Designing a nanobody against a STAS domain protein

The target, a STAS domain-containing protein from Rhodobacterales: MRIAKMTTETQKHTLDLPNAFADLDPLVAFLNASRDKAVEVDCSKVAVMPSRCLQLLLGAEQQWRSEGLGFSVTNVNEGCRKSLTLLGLEPNRFEDEETV

The starting nanobody: QVQLQESGGGLVQAGDSLRLSCAASGRTSSIYYMGWFRQAPGKEREFVAGIYPSDGLTHYADFVKGRFTISRDNVKNTVYLQMNSLKPEDTAVYYCAATTSKNFELIPESFAYWGQGTQVTVSS

Computed backbone of the complex, before any changes:
Amino acid sequence: MRIAKMTTETQKHTLDLPNAFADLDPLVAFLNASRDKAVEVDCSKVAVMPSRCLQLLLGAEQQWRSEGLGFSVTNVNEGCRKSLTLLGLEPNRFEDEETV
Amino acid sequence: QVQLQESGGGLVQAGDSLRLSCAASGRTSSIYYMGWFRQAPGKEREFVAGIYPSDGLTHYADFVKGRFTISRDNVKNTVYLQMNSLKPEDTAVYYCAATTSKNFELIPESFAYWGQGTQVTVSS
């Protein structure tokens, strides 16, 4: 019997949202394929964060937390922070608290 | 930084209970997830139980089978592991561990902060 490798690898998806109408199917497919693994969603290419994308990310975060898996949203830029604020959330909602 | 200090270990008989404590100090507000690992002689550290301090959501290893309960006291920045119905195979050094990162798995490599460990010995 082959024992699975203990080396874990966070699955990473770069979210490409050039405008509010961008297709979210690639994000959904990524999340479905990564359900048993820690996830990182890279927002470096997000120009505007639509509310439905934010809702998807928040729901996924809760699902991953319930399964004891890491879920992070990284490279949050000023456009994404503006969208979070406009939707009533803290602009640092997805950032780690570690500073030093 | 974050510092962790375990207490409550000792020598007990099979069937007994123990309560372990892990007091956190330093930048405790940065702690995202906190829990317990254990290491028996000659074995690798394995996850026992963990908790999100923010809302108290918990996870347990399968071998716990309801015998252990993790809880928190956010005023004291302390996490507890209540261990009931102890068995000789629970003998190990128990380590408190914490991460400040949302990107983690329930394996030792994901945790940046560790206590020094407290010995739990269960004799038959």

The site combines the target's N-terminal stretch (Met1 to Thr10), a helix end and loop (Glu61 to Ser72), Ala38, and Arg93 to Glu98. Numbering is sequential along each chain, without an antibody scheme. Every structure here, and every gain, loss or tie, comes from computation rather than measurement. Each trial alters the template, meaning the best design so far.

Q: Ile107, in the binder's CDR3, rests against target Thr8. Suppose I107V were introduced. What would happen to binding?

A: Probably little change. The shorter valine makes no steady target contact, suggesting that this one contributes little. The template stays.

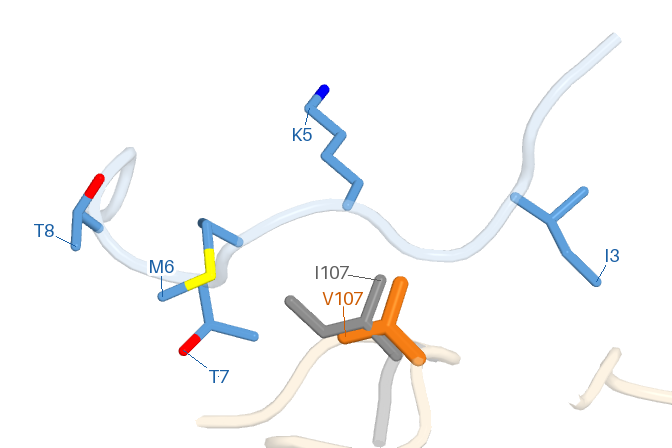
I107V near target Thr7 and Thr8, with the old side chain gray, the new one orange and target residues blue. Only one of the repeated predictions is pictured each time, with dashes for its possible hydrogen bonds; the text counts only contacts that most of the models share.

Q: Ser30 in CDR1 grazes target Glu97 and Glu98, and Tyr52 in CDR2 lies against target Arg65. How does S30G with Y52R look?

A: Very poor: predicted binding deteriorates sharply, and the binder cannot be placed reliably. Arg52 may repel target Arg65, though this pair cannot separate the substitutions.

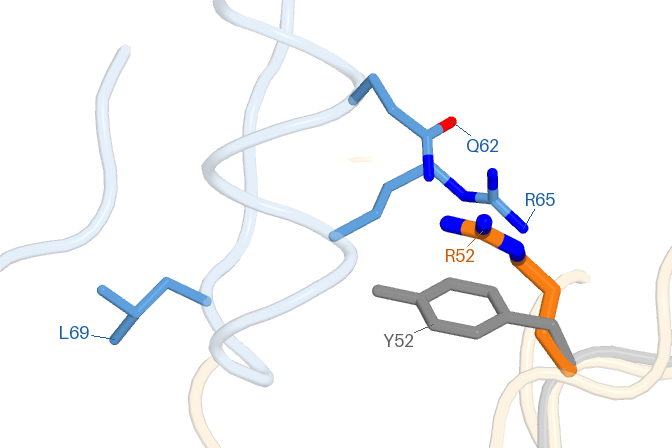
Y52R overlaid on the template's pose, near target Gln62 and Arg65.

Q: Would Y52F, at that same contact with target Arg65, help or hurt?

A: Neither, by prediction. Phenylalanine still lies against Arg65, so the ring seems to matter more than the hydroxyl. The template keeps tyrosine.

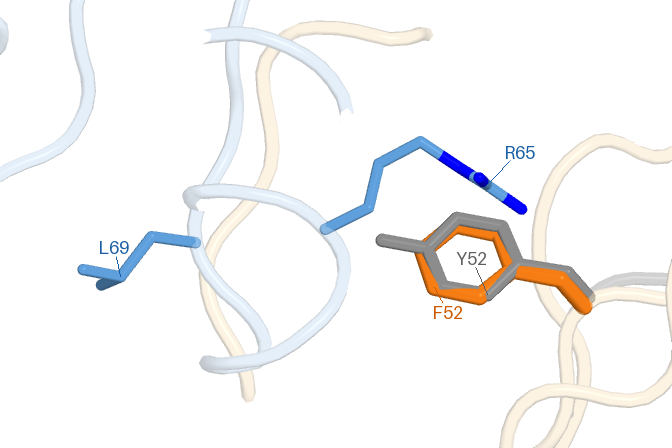
Y52F with target Arg65 and Leu69.

Q: His59 in CDR2 hydrogen-bonds to the target backbone at Arg65, Ser66 and Gly68. Suppose H59T were combined with Y52W, beside Arg65. What would happen?

A: Binding would probably weaken greatly, and no dependable pose emerges. Threonine may be too short for those bonds, or tryptophan too bulky for its space.

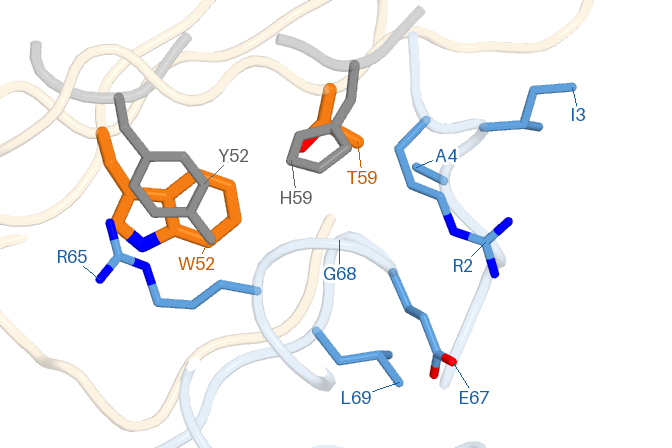
H59T and Y52W with target Arg65, Glu67 and Gly68.

Q: Tyr113 in CDR3 only brushes target Glu98. How does Y113R look?

A: Unremarkable, with predicted binding about unchanged. Despite their opposite charges, the arginine forms no lasting contact with Glu98, although binder Ile107 now touches target Thr7. Position 113 seems peripheral, and the template stands.

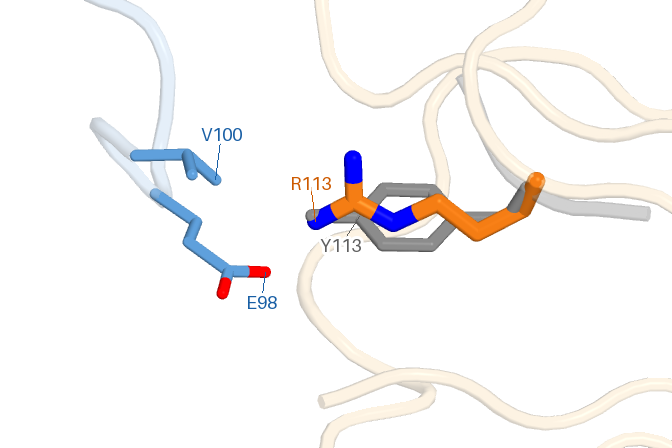
Y113R with target Glu98 and Val100.

Q: Would Y52N, replacing the ring against target Arg65, help or hurt?

A: It is predicted to hurt badly, leaving the pose uncertain. Since phenylalanine is tolerated, the likely loss is an aromatic face for the arginine to lie on.

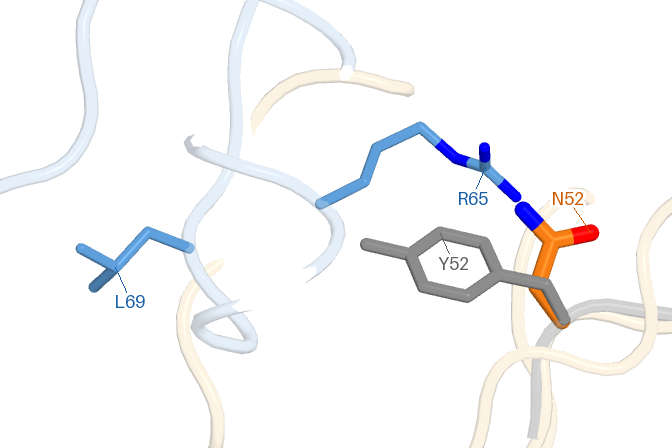
Y52N overlaid on the template's pose, near target Arg65 and Leu69.

Q: Binder Leu57 touches target Arg65, and binder Leu106 touches target Gly68. Suppose L57I and L106F were introduced. What would follow?

A: Binding would probably weaken, and the model finds no convincing pose. Both positions stay hydrophobic, so shape may be the trouble, at either one.

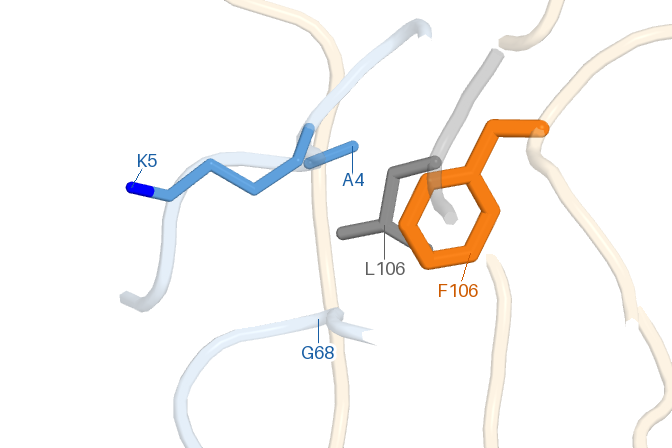
L106F with target Ala4, Lys5 and Gly68.

Q: In CDR3, Lys102 forms backbone-mediated hydrogen bonds with target Phe71, Arg93 and Asp96, and lies near Arg93's like charge. Binder Glu105 touches target Thr8 and Ala38. How does K102W with E105K look?

A: Very poor: computed binding falls steeply, with no trustworthy placement. Tryptophan might disturb the backbone pairing, or lysine might fit badly at 105; neither is tested alone.

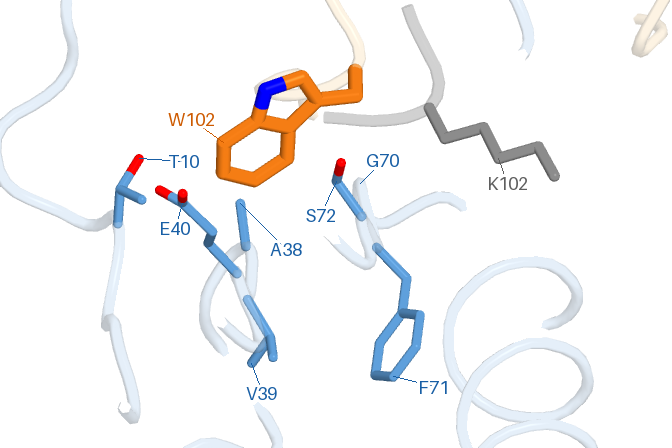
K102W with target Gly70, Phe71 and Ser72.

Q: Would E105H, at that contact with target Thr8 and Ala38, help or hurt?

A: It is predicted to help greatly, and becomes the template. His105 nestles against target Thr7, Thr8, Glu9 and Ala38, hydrogen-bonding to Thr10 and the backbone of Thr8 and Glu9. A flat, polar ring probably suits this exposed strand.

Elsewhere, binder Tyr32 bonds to target Arg65, Phe47 reaches target Met6, and Leu57 reaches target Arg2. Binder Asn103 and Phe104 lose their bonds to target Thr10 and Gly70, and Leu106 leaves target Gly68.

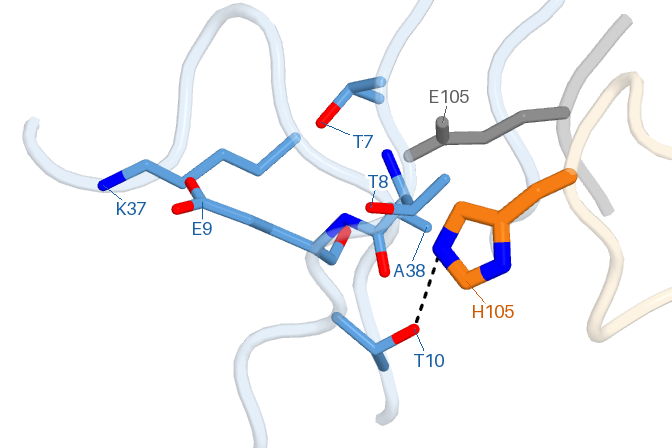
E105H with target Thr7 to Thr10 and Ala38.

Q: Binder Thr58 skims target Arg2. Binder His59 now touches target Arg2, Ala4 and Ser66 to Gly68, and retains its backbone bonds. Suppose T58S and H59Q were introduced. What would happen?

A: Binding would likely improve, and both substitutions enter the template. Ser58 still only skims Arg2. Gln59 touches Ala4 and Ser66 to Gly68, keeping just the bond to Arg65's backbone. Binder Tyr52 gains a bond to that backbone and Leu106 returns to Gly68, while Tyr32's bond and a salt bridge from Lys102 to target Glu61 disappear. The loop may settle more comfortably, but the contacts do not single out either substitution.

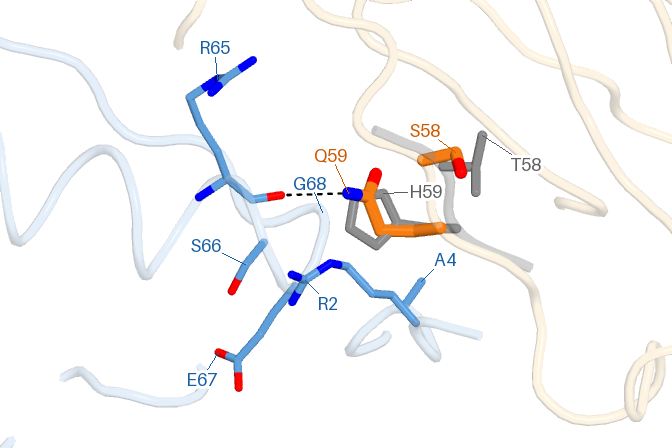
H59Q and T58S with target Arg2, Ala4 and Arg65 to Gly68.

Q: Binder Tyr52 now both rests on target Arg65 and bonds to its backbone. How does Y52R look alone?

A: Very poor, with far weaker predicted binding and no settled pose. Losing the ring and setting two positive charges together probably both contribute.

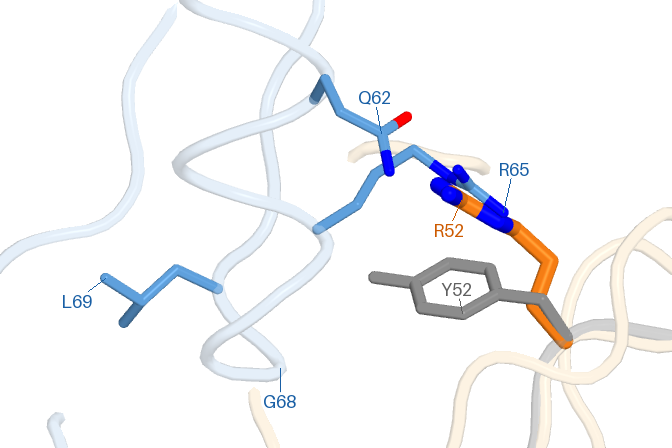
Y52R overlaid on the template's pose, near target Arg65 and Gly68.

Q: Binder His105 bonds along target Thr8 to Thr10, and binder Ile107 touches Thr8. Would H105F with I107D help or hurt?

A: They are expected to hurt severely, and the pose becomes unreliable. Phenylalanine's ring cannot make histidine's hydrogen bonds, though the new charge at 107 may share the blame.

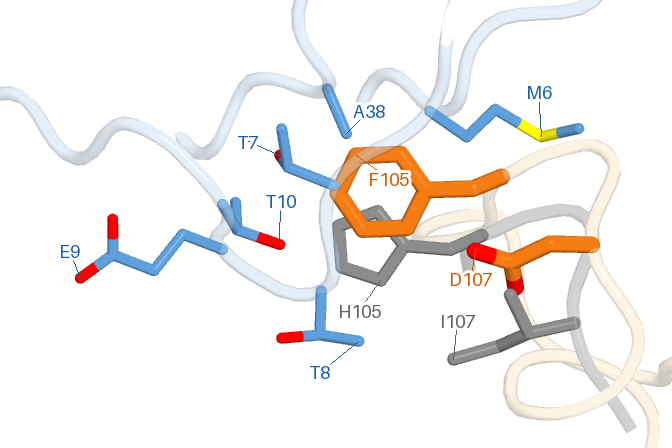
H105F and I107D with target Thr7 to Thr10.

Q: Suppose H105Q alone were introduced against that same target strand. What would happen?

A: Binding would probably weaken greatly. Gln105 bonds to target Thr7's backbone and touches Ala38, but gives up the bonds to Thr8, Glu9 and Thr10. Binder Phe47 and Leu57 lose contact with the target's N-terminus. New salt bridges (binder Arg27 to target Glu98, Lys102 to target Glu61) and Asn103's restored bond to Thr10 do not compensate. Polarity without histidine's shape seems insufficient.

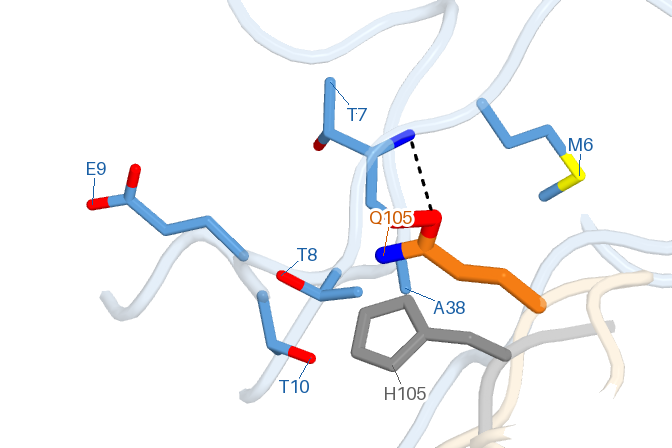
H105Q with target Thr7 to Thr10 and Ala38.

Q: Binder Ser58 lightly touches target Arg2, and binder Leu106 sits against target Met6 and Gly68. How does S58A with L106Y look?

A: Very poor: modelled binding drops sharply. Ala58 still grazes Arg2. Tyr106 spreads onto target Ala4 and Lys5 and bonds to Gly68's backbone, and His105 adds a bond to target Thr7. However, binder Tyr52 and Gln59 lose their bonds to Arg65's backbone, and Leu57 leaves target Ser66. The larger ring may displace CDR2, although an effect of S58A cannot be excluded.

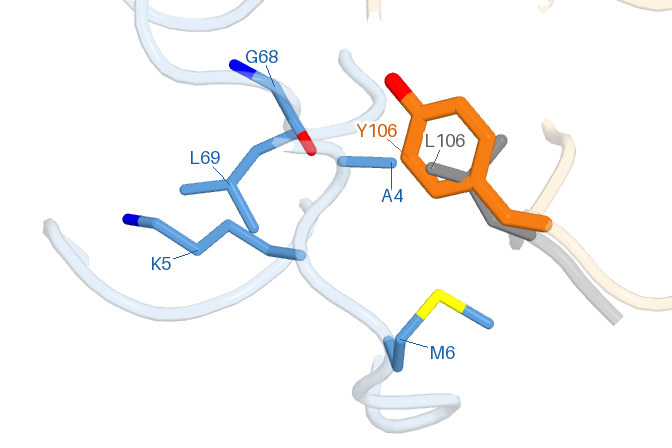
L106Y with target Ala4, Lys5, Met6 and Gly68.

Q: Binder Asp55 forms a salt bridge with target Arg65, which Tyr52 also holds. Would Y52N with D55K help or hurt?

A: They are predicted to hurt greatly, with no credible pose. Y52N was already damaging alone, so the added cost of facing Arg65 with lysine is unknown.

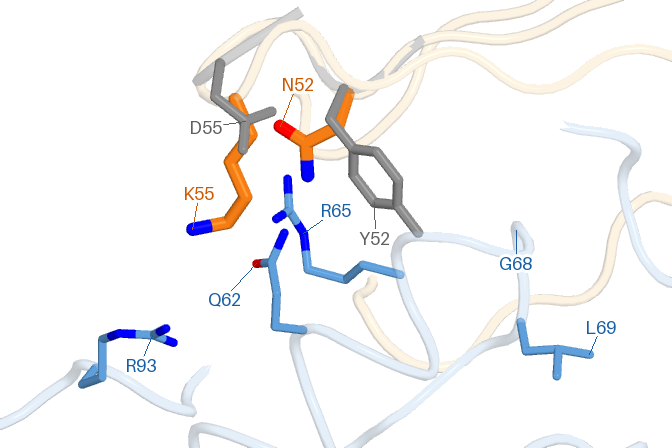
Y52N and D55K overlaid on the template's pose, near target Gln62 and Arg65.

Q: Binder Ser30 now touches target Glu97. Suppose S30W were introduced. What would happen?

A: Binding would likely improve, and the template takes the substitution. Trp30 covers both Glu97 and Glu98, its broad ring probably burying surface that serine cannot reach.

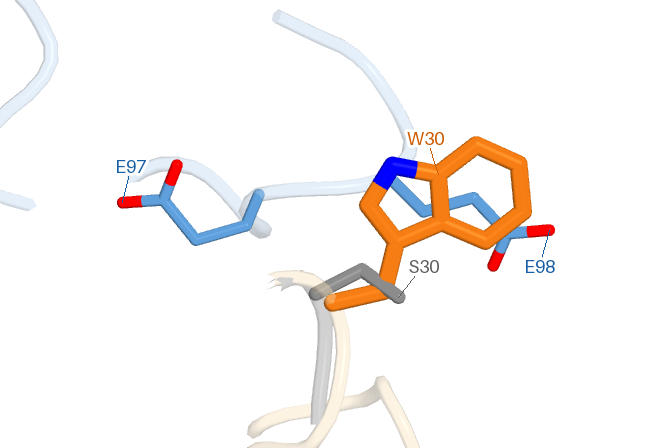
S30W with target Glu97 and Glu98.

The best design carries S30W, T58S, H59Q and E105H. It is predicted to bind far better than the start, with a confidently modelled interface.

Its sequence: QVQLQESGGGLVQAGDSLRLSCAASGRTSWIYYMGWFRQAPGKEREFVAGIYPSDGLSQYADFVKGRFTISRDNVKNTVYLQMNSLKPEDTAVYYCAATTSKNFHLIPESFAYWGQGTQVTVSS

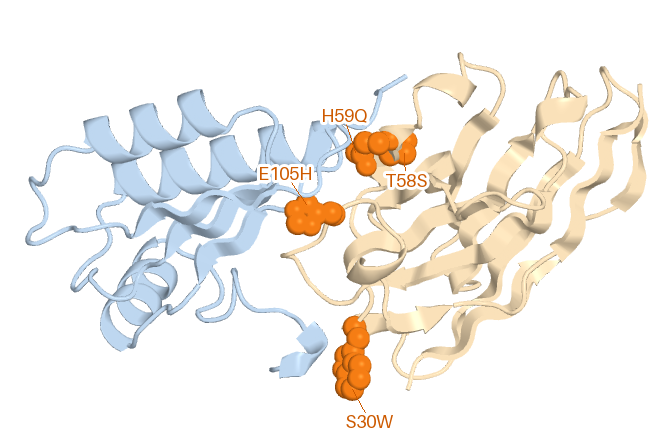
The final complex, target pale blue and binder pale orange, with side chains that differ from the start as orange spheres.

For this target, the predictions favor histidine at binder position 105, bonding along target Thr8 to Thr10, and tyrosine or phenylalanine at 52 against target Arg65, with Asp55 nearby. They also favor tryptophan at 30 over target Glu97 and Glu98, and Ser58 with Gln59 as a pair. Binder Lys102 and Phe104 pair backbones with target Phe71 and Gly70, while Phe47 and Tyr60 hold the target's N-terminus, though none of these is tested alone.

The predictions argue against arginine or asparagine at 52, glutamine or glutamate at 105 and, less certainly, aromatic rings in place of Leu106. Extra contacts seem to count for little when the hold on Arg65 or the Thr8 strand loosens.